Q: What is the starting design, and how does it sit?

A: It is a nanobody against an FeS cluster biogenesis domain-containing protein from Nitrospirota. The structures and binding effects described here come from computation, not experiment.

Q: The target sequence is: MNTPDTTTPAPVVTLSESAVKEVKRLINVQGMTEGGLRLGVKGGGCSGLSYTINFDDKIGQYDAVYDIEGIKVIVDAKSAIYLQGTQLDFQKDLMGGQFKFVNPNANKTCGCGESFSA

The nanobody starts as: DVQLVESGGGSVQAGGSLRLSCAASGKTSRLSIMGWFRQAPGKEREGVAAGSILYANRYYADSVKGRFTVSLDNAENTVYLQMNSLKPEDTALYYCAATTAIVIGPVEDDDMNYWGQGTQVTVSS

Which residues meet, numbering sequentially along each chain?

A: In the binder's CDR3, Ile102 pairs its backbone with target Ile53, Ile104 lies against target Ile53, Phe99 and Phe101, and Asp110 and Asp111 form salt bridges with target Lys42. CDR2 contributes Leu54 and Tyr55, while Arg30 in CDR1 meets target Met32.

Q: What does A101T do? Binder Ala101 only grazes target Ile53 and Asn54.

A: Predicted binding is greatly improved, and this becomes the best design so far. Thr101 rests against target Thr52 and Asn54, hydrogen-bonding to the latter. The pose shifts, and binder Ile104 gains a backbone hydrogen bond with target Tyr51, so better strand pairing may contribute.

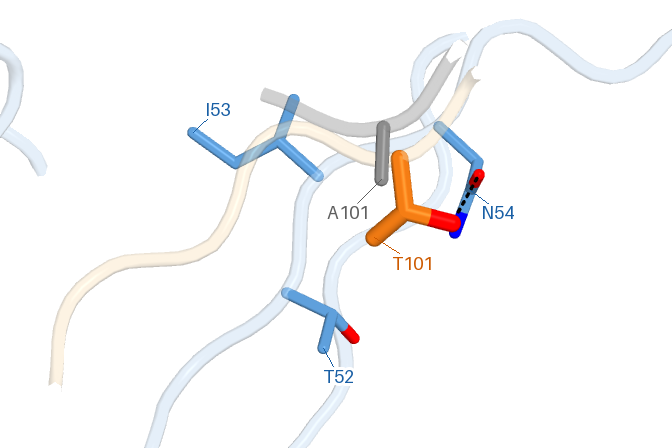
A101T beside target Thr52, Ile53 and Asn54, with the old side chain gray, the new one orange and target residues blue. Only one of the repeated predictions is pictured each time, with dashes for its possible hydrogen bonds; a bond that most other predictions lack is treated as absent in the text.

Q: And L54M with Y55K? Leu54 touches target Leu26, while Tyr55 hydrogen-bonds to target Glu22 and contacts Phe90, Gly97 and Phe99.

A: The pair is computed to be strongly unfavorable. No reliable pose emerges. Lysine may suit that aromatic patch poorly, but the swaps cannot be separated.

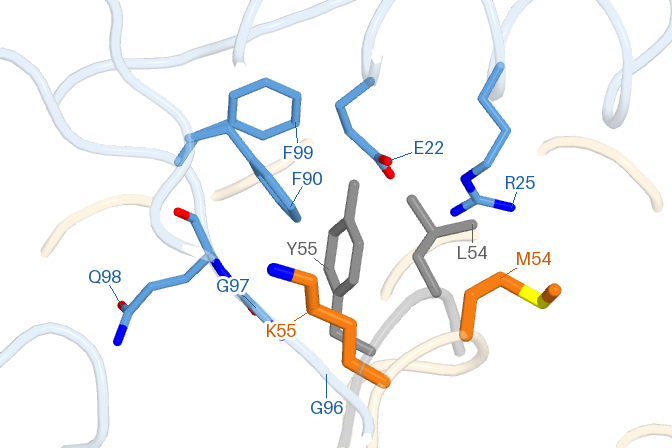
L54M and Y55K laid onto the earlier pose, near target Glu22, Phe90 and Phe99.

Q: What about Y55V with G105Y, replacing that tyrosine and a glycine that brushes target Ser50?

A: Predicted binding is sharply reduced. In a shifted pose, Val55 keeps target Phe90 and Phe99 but loses Glu22, and Tyr105 meets target Glu114. The missing hydrogen bond or the added bulk could be responsible.

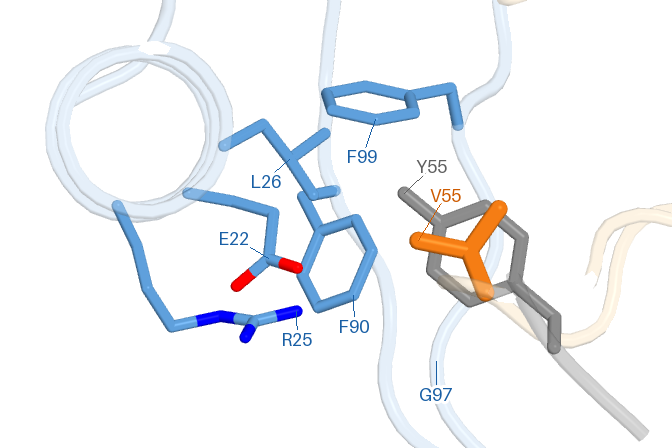
Y55V near target Glu22, Phe90 and Phe99.

Q: How do L54P and T100I fare? Leu54 leans on target Leu26, and Thr100 skims target Ile53 and Asn54.

A: Together they are computed to be very unfavorable. The binder docks differently, with Pro54 just reaching target Gly97 and Ile100 just reaching target Gln30. Proline may distort CDR2, though it is not tested alone.

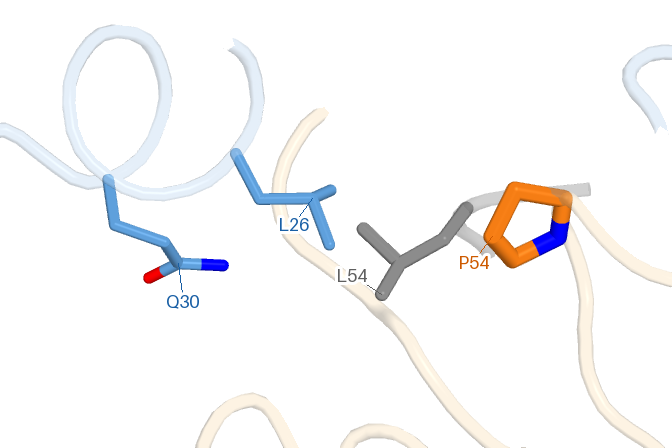
L54P near target Leu26 and Gln30.

Q: What about I104K? Ile104 pairs with the backbone of target Tyr51 and nestles among Tyr51, Ile53, Phe99, Lys100 and Phe101.

A: Predicted binding is greatly reduced, with no dependable pose. Burying a charge in this largely hydrophobic patch is probably costly.

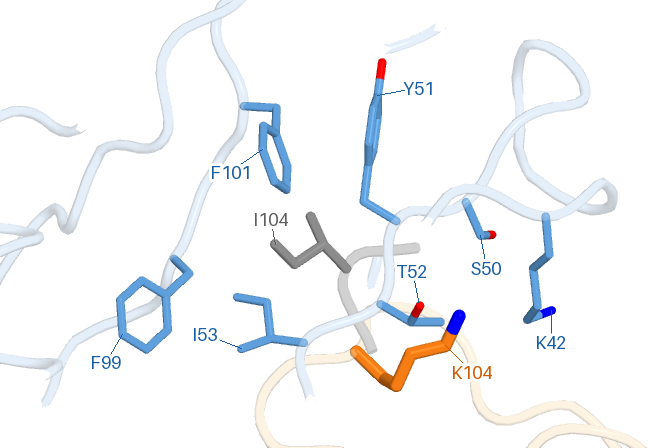
I104K laid onto the earlier pose, near target Tyr51, Ile53, Phe99 and Phe101.

Q: And Y55V alone, replacing the ring that spans target Glu22, Phe90, Gly97 and Phe99?

A: Predicted binding is reduced, though less than with G105Y added. Valine retains both phenylalanines but cannot hydrogen-bond to Glu22. The pose shifts, and binder Arg30 leaves target Met32. Tyrosine's reach and hydroxyl both seem useful.

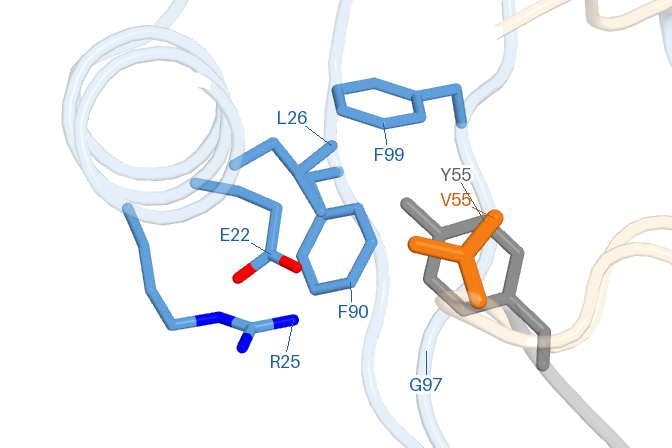
Y55V beside target Glu22, Phe90 and Phe99.

Q: What happens with G105E and V107N? Gly105 sits lightly by target Ser50, and Val107 contacts target Phe116.

A: The combination is computed to be highly unfavorable, and its pose is uncertain. Crowding at 105 or a lost hydrophobic contact at 107 might explain it.

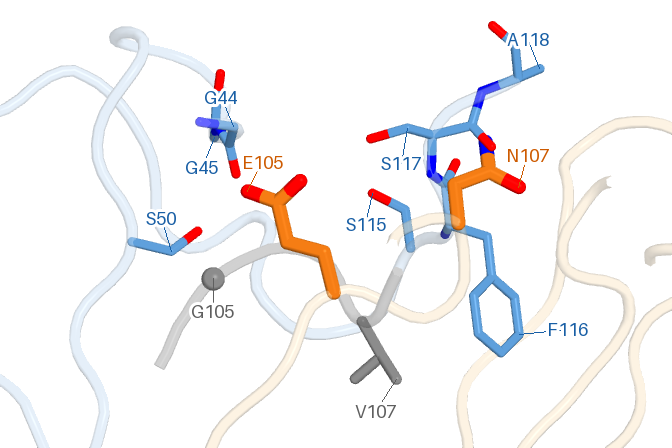
G105E and V107N laid onto the earlier pose, near target Ser50 and Phe116.

Q: And T101F with P106H? Thr101 engages target Thr52 and Asn54, while Pro106 grazes target Ser50, Ser115 and Ser117.

A: Here predicted binding is heavily reduced. Phe101 touches target Asn54 without a hydrogen bond, His106 brushes target Gly45, and binder Ile104 loses its pairing with target Tyr51. The bulky ring at 101 may disturb the strand, but neither swap is isolated.

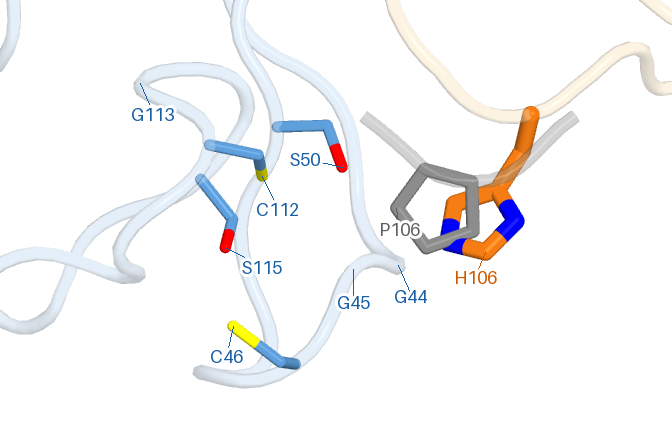
P106H near target Gly45 and Ser50.

Q: What does V107Q do, given Val107's contact with target Phe116?

A: It is computed to be strongly unfavorable. Gln107 finds no lasting partner, the pose shifts, and binder Glu108 loses a salt bridge with target Lys42. A polar side chain here may unsettle the loop.

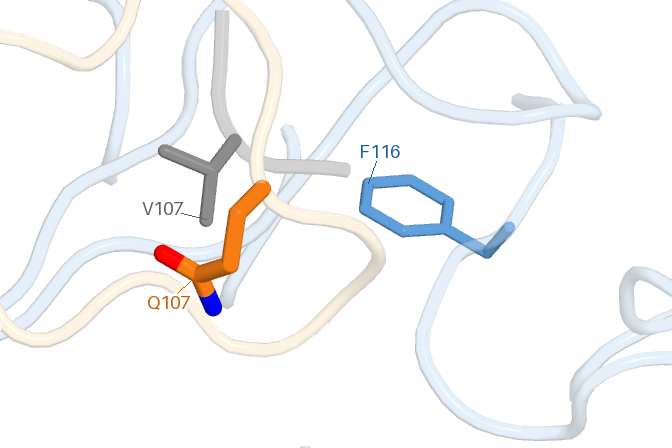
V107Q near target Phe116.

Q: What about N57D with V103I? Asn57 skims target Gly97 and Gln98, and Val103 skims target Tyr51.

A: Predicted binding is improved, and both swaps carry forward in the best design so far. Asp57 stays near target Gln98, and Ile103 lightly touches target Lys42, Ser50 and Tyr51. Binder Glu108 loses its salt bridge, so the contacts do not readily explain the gain.

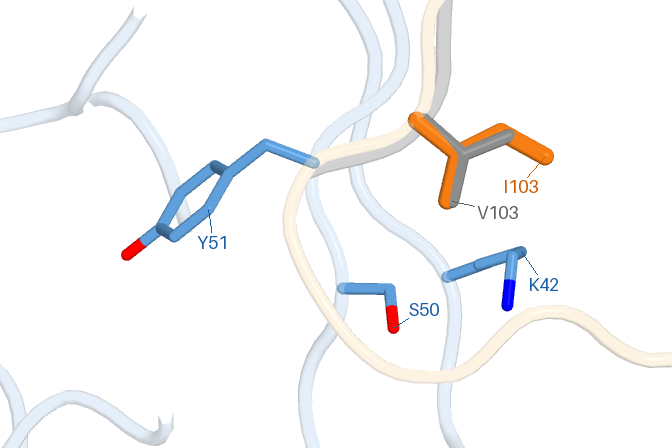
V103I beside target Lys42, Ser50 and Tyr51.

Q: And I102K with G105N? Ile102 pairs with target Ile53 and contacts Phe99, while Gly105 borders target Ser50.

A: Predicted binding is reduced by a wide margin. Lys102 lands near the like charge of target Lys42, and Asn105 has no stable contact. Binder Ile103 now pairs with target Ile53, suggesting that the strand slips out of register.

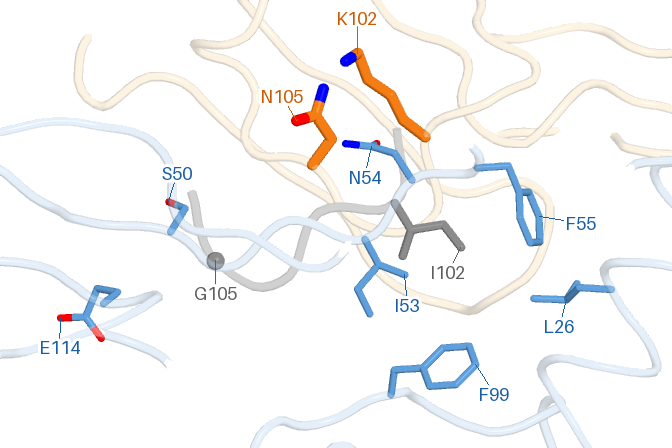
I102K and G105N near target Ser50, Ile53 and Phe99.

Q: What about G105I alone, at that glycine beside target Ser50?

A: This swap is computed to be very unfavorable. Ile105 hardly reaches target Tyr51, and as the pose shifts, binder Ile104 loses target Tyr51 and Phe99. The loop probably needs glycine's small size or backbone freedom.

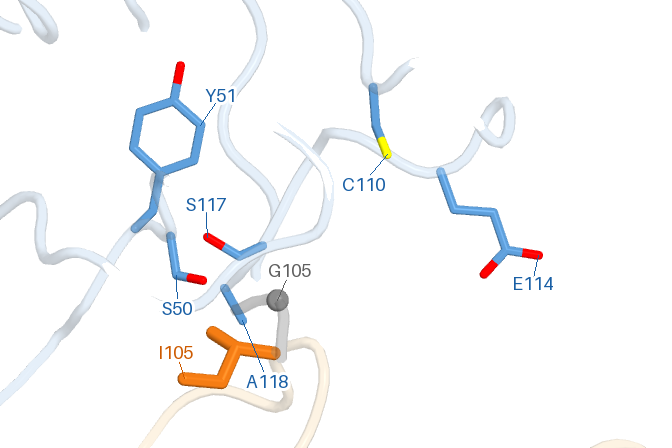
G105I near target Ser50 and Tyr51.

Q: What if T101A restores the alanine, replacing the threonine that contacts target Thr52 and hydrogen-bonds to Asn54?

A: Predicted binding is essentially unchanged, and Thr101 stays. Ala101 still touches target Asn54, while binder Thr100 takes over the hydrogen bond. That may compensate, making threonine at 101 less important in this background.

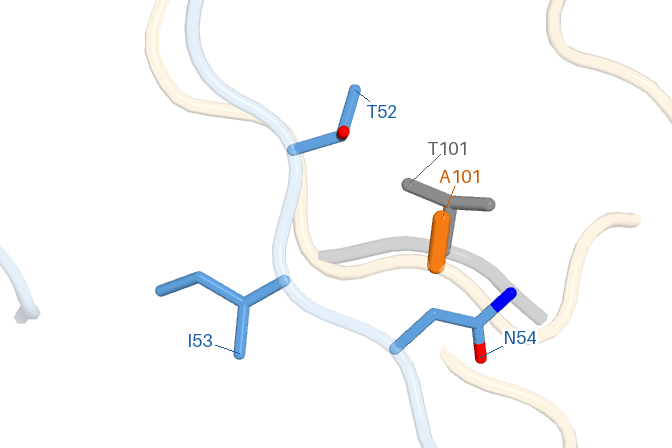
T101A beside target Thr52, Ile53 and Asn54.

Q: How about I102W with P106M? Ile102 lies against target Ile53 and Phe99, and Pro106's backbone now hydrogen-bonds to target Ser50.

A: Predicted binding is greatly reduced. Trp102 keeps target Ile53 but loses Phe99, and binder Ile104 loses side-chain contact with target Tyr51. Met106 adds contacts with target Lys42, Gly45 and Ser117, so an oversized tryptophan is the likelier, though unproven, cause.

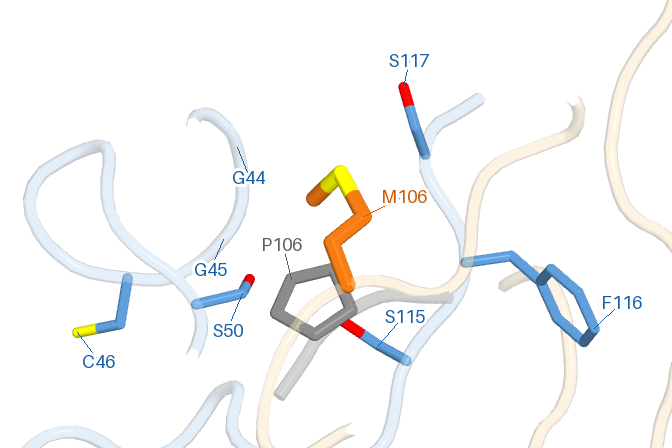
P106M near target Gly45, Ser50 and Ser117.

Q: And P106H with V107I? Pro106 has that bond to target Ser50, and Val107 touches target Phe116.

A: The pair is computed to be favorable, and both swaps join the best design so far. His106's backbone hydrogen-bonds to target Lys42 as well as Ser50, which may help, although Ile107 has no persistent target contact. This also points toward T101F in the earlier loss with P106H.

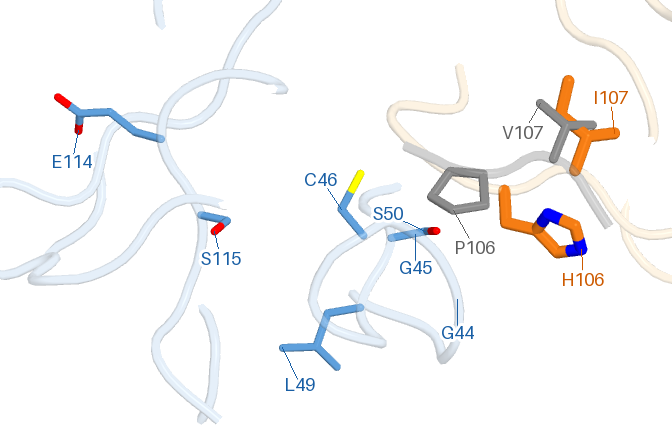
P106H and V107I near target Gly45 and Ser50.

Q: What do Y55A and I102V do? Tyr55 still meets target Glu22, Phe90, Gly97 and Phe99, and Ile102 meets target Ile53 and Phe99.

A: Predicted binding is sharply reduced. Ala55 touches only target Gln98, while Val102 keeps target Ile53 but loses Phe99. Shortening both side chains probably leaves the hydrophobic surface underfilled.

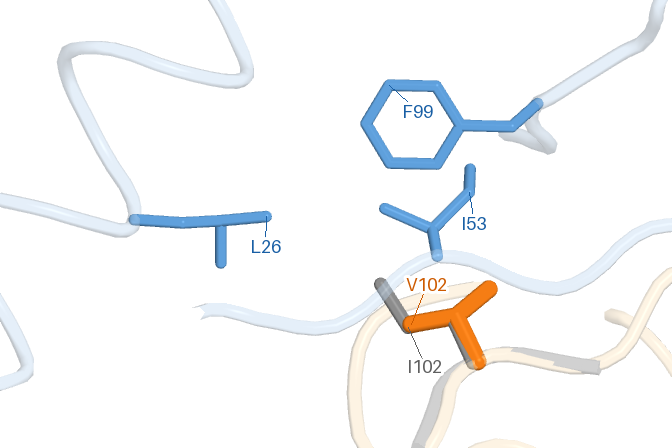
I102V beside target Leu26, Ile53 and Phe99.

Q: Which design is best overall?

A: The one carrying N57D, A101T, V103I, P106H and V107I. Its modelled interface is confident, and its predicted binding is greatly improved over the start.

Its sequence is: DVQLVESGGGSVQAGGSLRLSCAASGKTSRLSIMGWFRQAPGKEREGVAAGSILYADRYYADSVKGRFTVSLDNAENTVYLQMNSLKPEDTALYYCAATTTIIIGHIEDDDMNYWGQGTQVTVSS

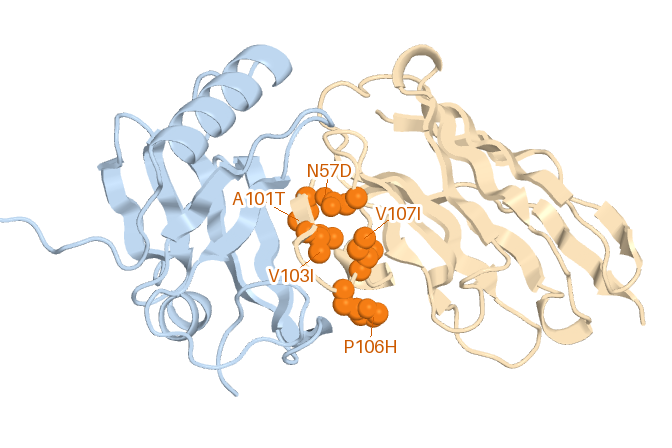
The final complex, with the target pale blue, the binder pale orange and side chains that differ from the start as orange spheres.

Q: What does this target want from a binder?

A: The predictions favor a CDR3 whose backbone pairs with target Tyr51 and Ile53, with binder Ile102 and Ile104 covering the hydrophobic surface around target Phe99. Binder Tyr55 offers a ring to target Phe90 and a hydroxyl to Glu22. They also favor a small residue at binder position 101, glycine at 105 and an aliphatic side chain at 107. Target Lys42 takes a salt bridge from binder Asp111 and a backbone hydrogen bond from His106.

They disfavor lysine at 104, valine at 55, isoleucine at 105 and glutamine at 107. Replacing Leu54 or Ile102, or putting a large ring at 101, also looks risky, though that evidence comes only from paired swaps.